# Designing a minibinder for a putative pterin-4-alpha-carbinolamine dehydratase

The target is a putative pterin-4-alpha-carbinolamine dehydratase from Alphaproteobacteria.

Target sequence: MIFSGKKCVPCDGGLLPLTKNEAESFMENIPGWDLSSDGDKISRRFEFNDFVASLEFVNCLGSLAEEEGHHPDISFGWGYARVEFITHAINGLHENDFIMAFKTNMLFKEG

Starting binder: GKERAEKMAKELMEEFEEIEKNGDSNYMYLVERANDLFDAMEAEGIKVSQKDKIELKKYLIIGLGKNKKKRKKAKKEIKKILKKILSQ

Structure prediction before any mutation:
């Protein structure tokens, strides 16, 4: 698990974003996520049984994001949550985005 | 029955307390262990709601987090949730 023990690091605007090819190579470690056509963000839609489960997932993801210092954009409703990561400081993807996506999958995993 | 699930829940709590005592913040290990517990419970016919699974993992994260007041509450909630899901 390439990301299992990794933590997000601060990212200043001096770094270039990952290339689309580099981002594509990381995608196999985050099943269920989609890479945008421009290669600048990743997103996944998560499904739940009801609204309470969606809300609890969003709160859990919020706790994770606060601990890691790297935050998603989230939309959610009855039975779903859509999560998007981009590193705004570089207008593209950083390893942090993939670390967060991997950990988000682990929060969703039911066994 | 549920002897395996009870053992795994006890181990999860012991591992949480050991990591907490050592000042470690590796909550992802405990999240993975919680997922293993849920798998074992489902295999033994114990139903655990999505809400309870997500809440347990949330409190495992908070329980090893930066906020000391939230850690104390989270530890209590972890014990409460484990007791609840094992009683079903």
């Amino acid at each position: 698990m390439i990301f299992s023990g990794k933590k997000c690091v601060p990212c200043d605007g001096g770094l270039l974003p990952l290339t689309k090819n580099e981002a594509e190579s990381f995608m196999e470690n985050i099943p269920g996520w989609d890479l945008s056509s421009d290669g600048d963000k990743i997103s996944r839609r998560f499904e739940f049984n009801d609204f309470v489960a969606s809300l609890e997932f969003v709160n859990c993801l919020g706790s994770l994001a606060e601990e890691e210092g790297h935050h998603p954009d989230i939309s959610f409703g009855w039975g779903y949550a859509r999560v998007e990561f981009i590193t705004h400081a570089i207008n593209g993807l950083h390893e942090n985005d993939f670390i967060m996506a991997f950990k988000t999958n682990m929060l969703f995993k039911e066994g | 029955g549920k002897e395996r699930a009870e053992k795994m829940a006890k181990e999860l709590m012991e591992e949480f307390e050991e990591i907490e005592k050592n000042g470690d913040s590796n909550y992802m290990y405990l999240v993975e262990r919680a997922n293993d517990l849920f798998d074992a419970m489902e295999a033994e016919g114990i139903k655990v709601s999505q809400k309870d699974k997500i809440e347990l993992k949330k409190y495992l994260i908070i329980g090893l987090g930066k906020n000391k007041k939230k850690r104390k509450k989270a530890k209590k909630e972890i014990k409460k949730i484990l007791k609840k899901i094992l009683s079903q």

Every structure and outcome here is a computed prediction, not a laboratory measurement.

## K57→E

Problem: In the starting binder, our baseline, K57 hydrogen-bonds to the backbone of target M106, L107 and K109 and rests against L107. What does K57→E do?

Solution: Predicted affinity decreases, and the binder cannot be placed reliably. Glutamate probably cannot replace lysine as a hydrogen-bond donor to backbone carbonyls.

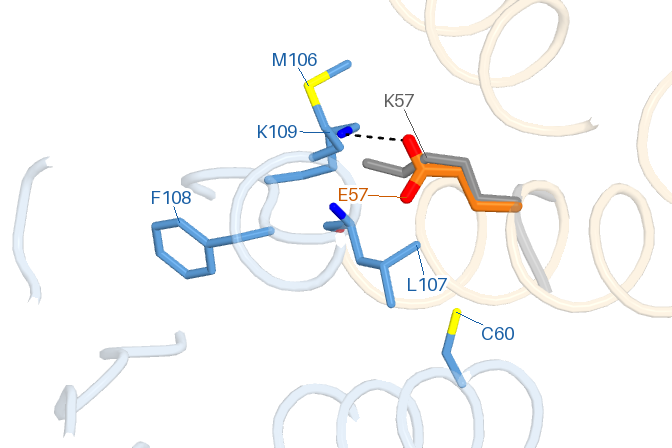
K57→E, with the old side chain gray, the new one orange, and target C60 and M106 through K109 blue. Only one of the repeated predictions is pictured each time, with dashes for its possible hydrogen bonds; the text follows the consensus of the predictions, so the two can differ.

## I54→R

Problem: Binder I54, on helix 3, nestles among target F48, E56, F57 and C60. How does I54→R fare?

Solution: The change is predicted to be harmful. Arginine forms salt bridges with target E56 and E110 but leaves F48 and C60, while binder Q50 loses its hydrogen bond to target N49. The bridges may not repay the cost of putting a charge in a largely nonpolar patch.

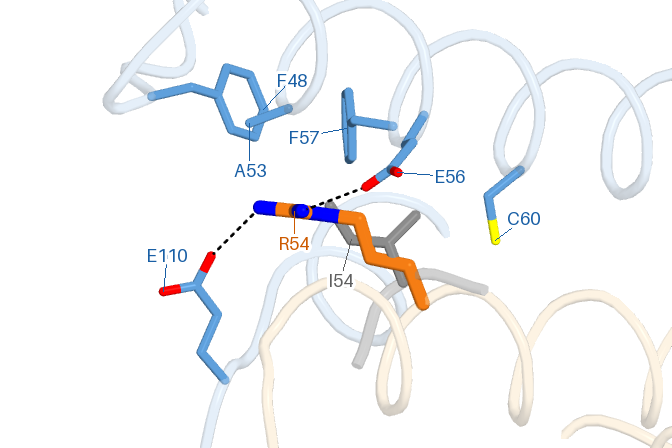
I54→R with target F48, A53, E56, F57, C60 and E110.

## Q50→V

Problem: Binder Q50 touches target F48, A53 and E110, and hydrogen-bonds to E110 and the N49 backbone. What follows from Q50→V?

Solution: This candidate has lower predicted affinity. Valine only grazes target A53 and G111, and it likely lacks both the reach and the polar group this site needs.

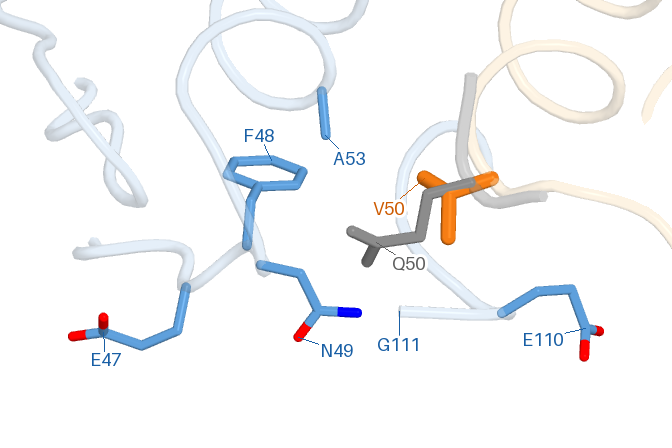
Q50→V with target F48, N49, A53, E110 and G111.

## V31→S

Problem: On binder helix 2, V31 lies against target M106. What is the effect of V31→S?

Solution: Predicted affinity decreases sharply, and no dependable binding arrangement emerges. Small, polar serine probably gives the methionine too little nonpolar surface.

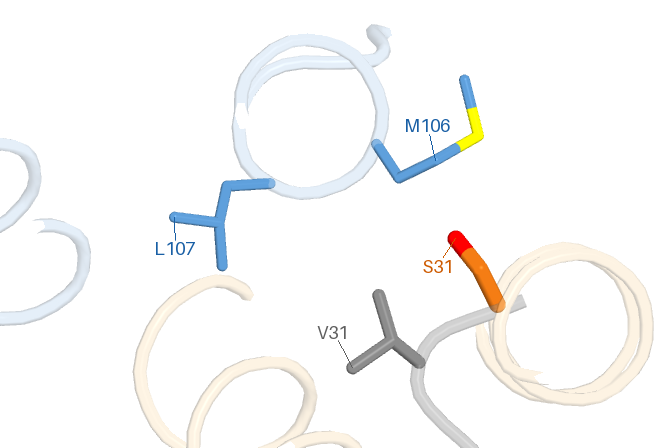
V31→S beside target M106 and L107.

## V31→D

Problem: V31→D puts an acid where the binder's valine meets target M106. How does it compare with the baseline?

Solution: It is predicted to be very harmful. The binder's placement is uncertain, but stripping water from a carboxylate beside methionine is likely costly.

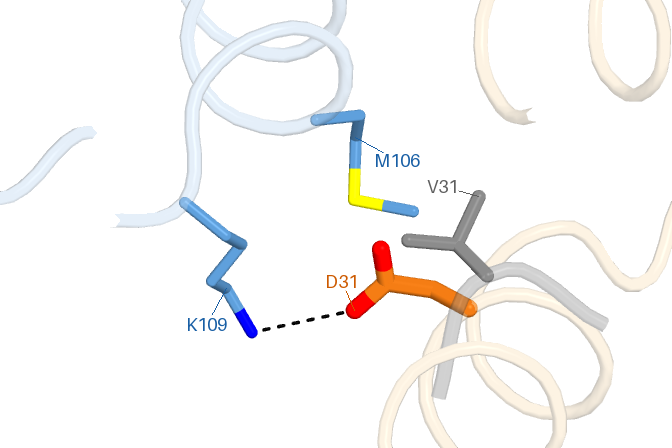
V31→D with target M106 and K109, the old binder overlaid on the new pose.

## Y27→K

Problem: Binder Y27 leans on target L64 and hydrogen-bonds to E68. What happens with Y27→K?

Solution: Predicted affinity decreases, and the modelled complex becomes unreliable. Lysine could in principle pair with target E68, but it probably cannot cover L64 as the ring does.

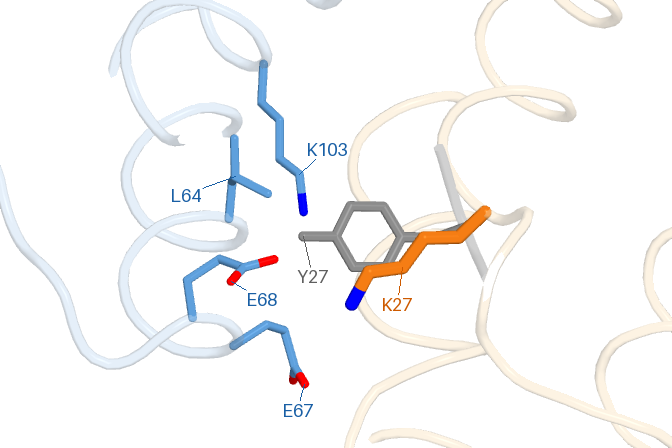
Y27→K with target L64, E67, E68 and K103.

## V31→F

Problem: V31→F replaces the binder's valine against target M106 with an aromatic residue. What results?

Solution: The prediction is that it is harmful. Phenylalanine reaches target M106 and L107, but binder E32 loses its contacts with target S4 and M106, and binder N35 its hydrogen bond to the M106 backbone. The extra bulk may displace these neighbours.

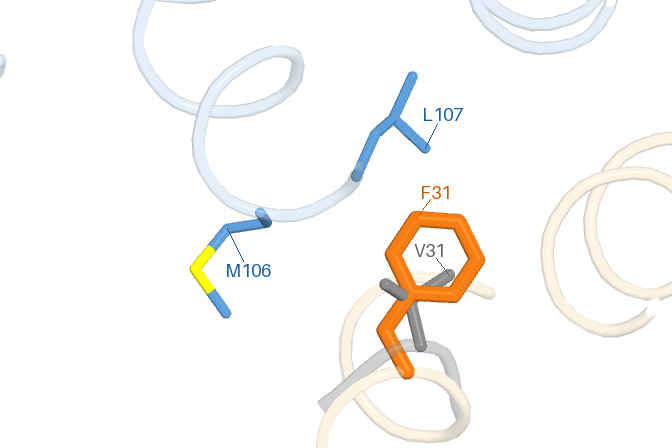
V31→F beside target M106 and L107.

## K58→F

Problem: Binder K58 forms a salt bridge with target E56 and touches C60. How does K58→F compare?

Solution: Predicted affinity decreases, with no trustworthy pose to inspect. A neutral ring cannot form the salt bridge, which plausibly explains the loss.

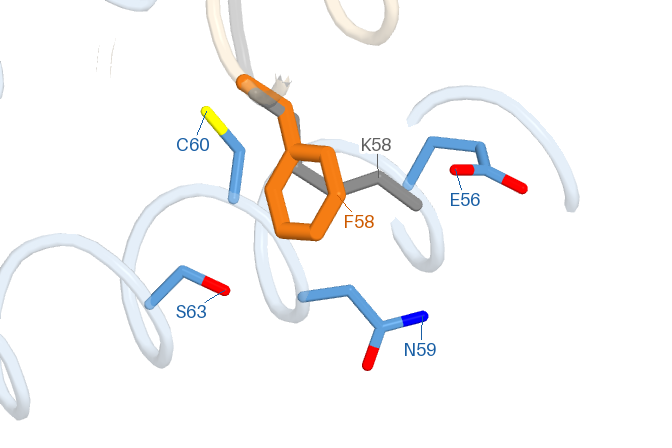
K58→F with target E56, N59, C60 and S63.

## V31→K

Problem: What if V31→K brings a long, positive side chain to the binder's contact with target M106?

Solution: A large decrease in predicted affinity follows, and the binding geometry is unresolved. As with aspartate, charge seems ill suited to this nonpolar spot.

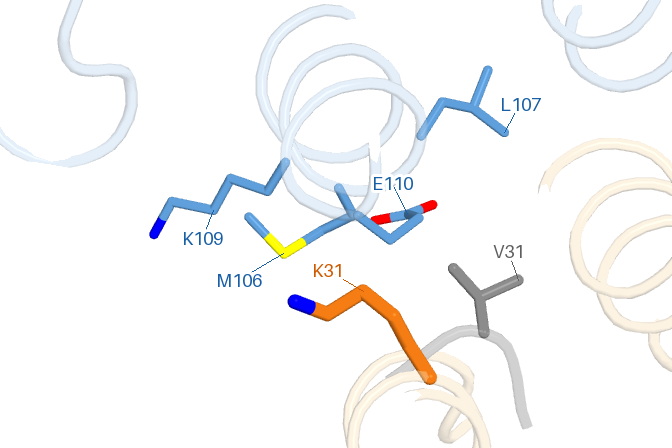
V31→K with target M106, L107, K109 and E110.

## V31→Y

Problem: V31→Y offers target M106 a phenol ring in place of the binder's valine. How does this candidate do?

Solution: It is predicted to be strongly harmful, and the binder finds no convincing position. Tyrosine may combine phenylalanine's crowding with a hydroxyl that is costly to bury.

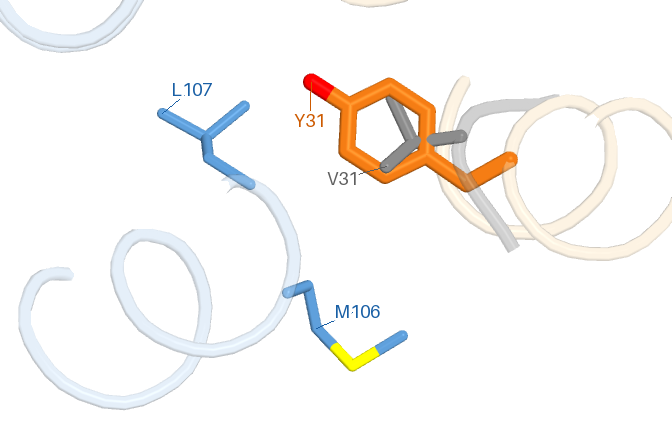
V31→Y beside target M106 and L107.

## K58→I

Problem: Binder K58 pairs with target E56 and lies along C60. What does the branched, nonpolar K58→I do?

Solution: Predicted affinity decreases greatly, leaving the new contacts uncertain. Like phenylalanine, isoleucine removes the charge, suggesting that nonpolar contact cannot stand in for the salt bridge.

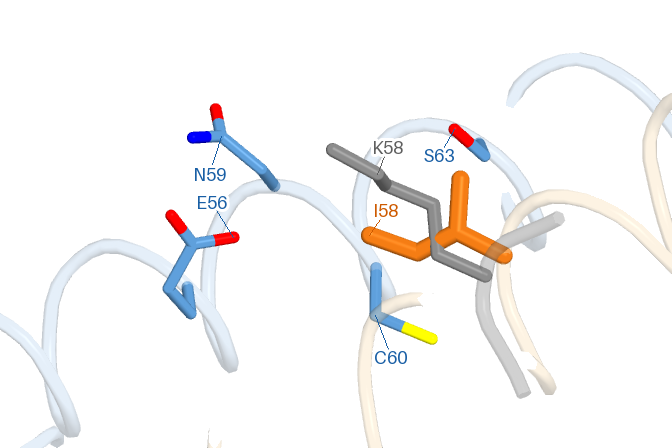
K58→I with target E56, N59, C60 and S63.

## F38→P

Problem: Binder F38, in helix 2, only brushes target E110. What comes of F38→P?

Solution: This change is predicted to be very harmful, and it yields no credible complex. Proline lacks the backbone NH that a helix uses, so it probably disrupts the binder's own fold. The starting design remains the baseline.

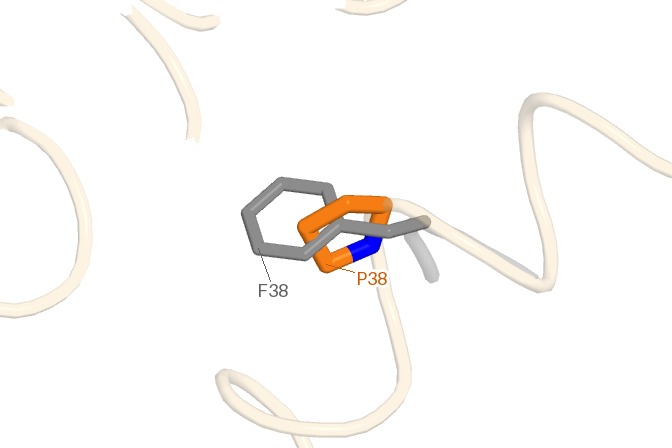
F38→P, with the old binder overlaid on the new pose and no target residue near enough to draw.

## E55→R

Problem: Binder E55 sits against target E56, which carries the same charge. What does E55→R do?

Solution: Predicted affinity increases greatly, and this candidate becomes the baseline. Arginine still touches target E56, although no salt bridge appears between them, so relief of repulsion is the likely reason. Elsewhere, binder D39 gains a salt bridge with target K109, while contacts with target S4 and G111 are lost.

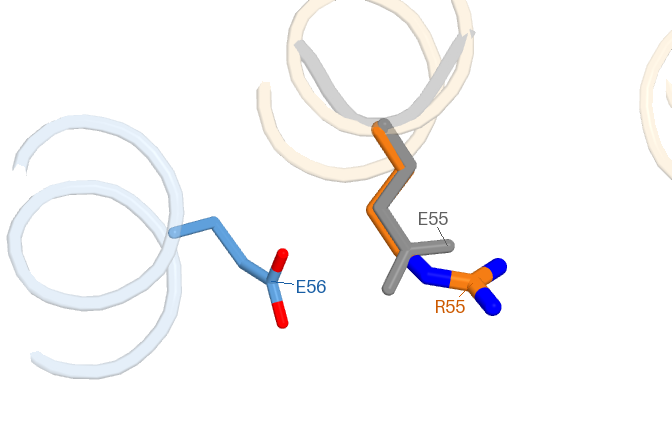
E55→R beside target E56.

## I54→L

Problem: In the new baseline, binder I54 still contacts target F48, E56, F57 and C60. How does I54→L fare?

Solution: The change is predicted to be helpful and joins E55→R in the baseline. Leucine keeps only target E56 and F57, so the contacts alone do not explain the gain. It stays nonpolar, and it may fit with less strain or better support helix 3.

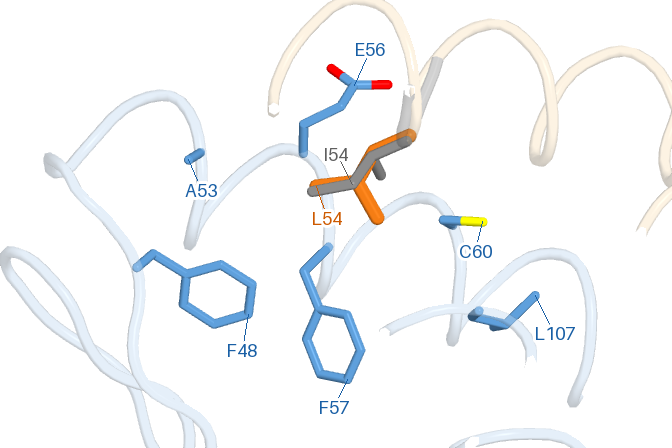
I54→L with target F48, A53, E56, F57, C60 and L107.

## Q50→G

Problem: Binder Q50 now touches target F48, N49 and A53, and hydrogen-bonds to N49 and E110. What is the result of Q50→G?

Solution: Predicted affinity decreases steeply. Glycine makes no lasting target contact, and binder K51 and K58 lose touch with target V52 and N59, respectively. As with valine, the missing hydrogen bonds probably matter, and glycine may also loosen the helix.

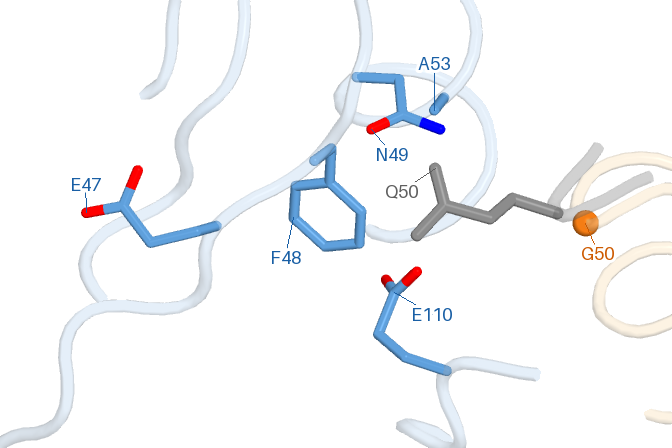
Q50→G with target E47, F48, N49, A53 and E110.

## E42→K

Problem: Binder E42, on helix 2, makes only a glancing contact with target G111. What happens with E42→K?

Solution: Predicted affinity increases, so the baseline takes on this change too. The lysine has no stable target partner, but binder S25 gains a hydrogen bond to target K7, binder V31 reaches target L107, and binder N35 shifts from target K109 to G111. The effect seems indirect, perhaps through better charge balance near target E110.

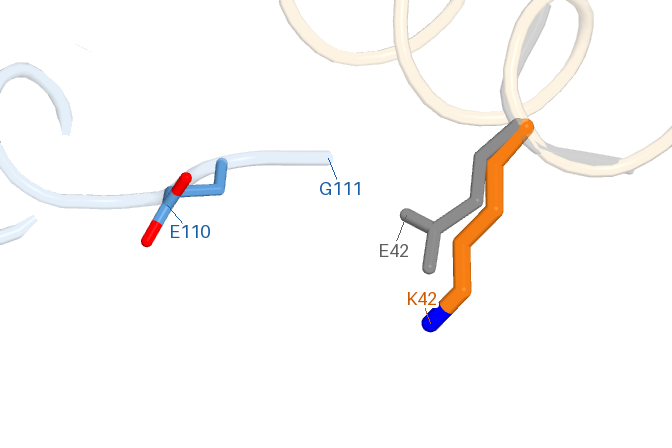
E42→K with target E110 and G111.

## K51→Y

Problem: Binder K51 rests on target V52. How does K51→Y compare?

Solution: It is predicted to be harmless but no real help, and the baseline keeps lysine. Tyrosine touches target V52 and E56. Binder L54 and K58 add packing against target F48 and E56, respectively, while binder I61 loses target E67. These shifts may roughly cancel.

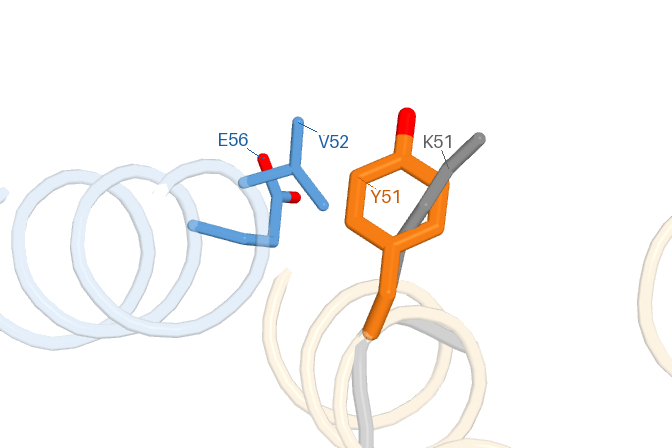
K51→Y with target V52 and E56.

## K53→H

Problem: Binder K53 lies against target E110, forming a salt bridge with it and a hydrogen bond to its backbone. What does K53→H do?

Solution: Predicted affinity decreases, and the baseline stands. Histidine touches target K109 instead, and binder F38 also loses target E110. Shorter and mostly neutral, histidine probably cannot hold that glutamate, and a new salt bridge from binder D39 to target K109 apparently fails to compensate.

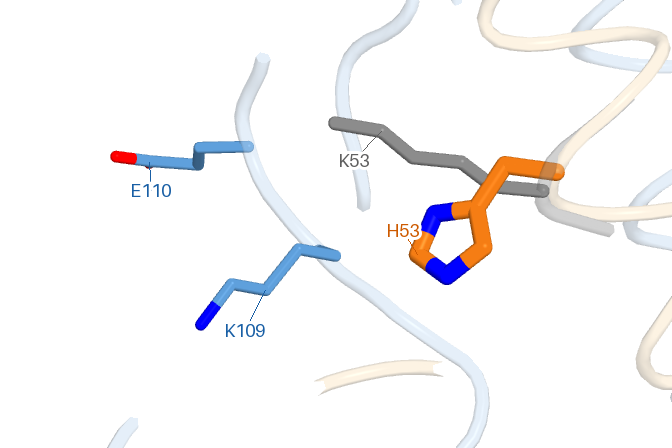
K53→H with target K109 and E110.

## The design with E42→K/I54→L/E55→R

The best design overall carries E42→K/I54→L/E55→R. Its predicted affinity is far higher than the starting binder's, and its interface is modelled with confidence.

Final binder: GKERAEKMAKELMEEFEEIEKNGDSNYMYLVERANDLFDAMKAEGIKVSQKDKLRLKKYLIIGLGKNKKKRKKAKKEIKKILKKILSQ

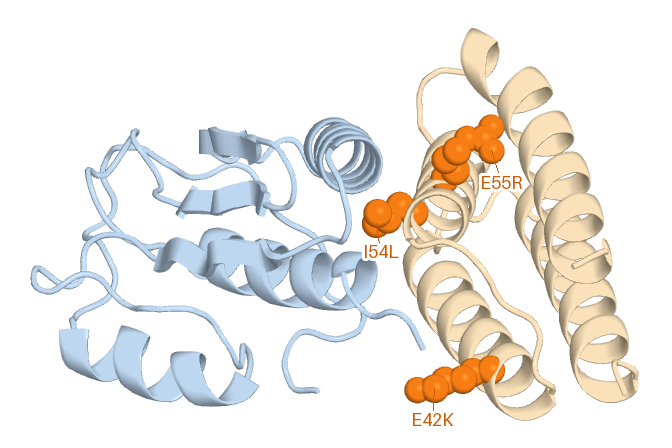
The whole final complex, with the target pale blue, the binder pale orange and the changed side chains as orange spheres.

## What this target wants from a binder

The predictions favor nonpolar packing bordered by specific polar contacts. On binder helix 2, they favor tyrosine at 27, serving target L64 and E68, and a compact hydrophobic residue at 31, against target M106 and L107. Valine outperforms every alternative tried there, especially the polar and charged ones.

On binder helix 3, they favor glutamine at 50 for hydrogen bonds to target N49 and E110, and an aliphatic residue at 54, preferably leucine, against target F57. Lysine suits binder positions 53, 57 and 58, which engage the target's E110, backbone around L107, and E56, respectively. Binder position 51 accepts either lysine or tyrosine.

Positive residues are also preferred over glutamate at binder positions 42 and 55, although arginine at 54 shows that extra salt bridges do not guarantee a predicted gain. The predictions argue against placing an acid beside target E56, putting charge into the nonpolar contacts, removing the polar anchors, or introducing proline into helix 2.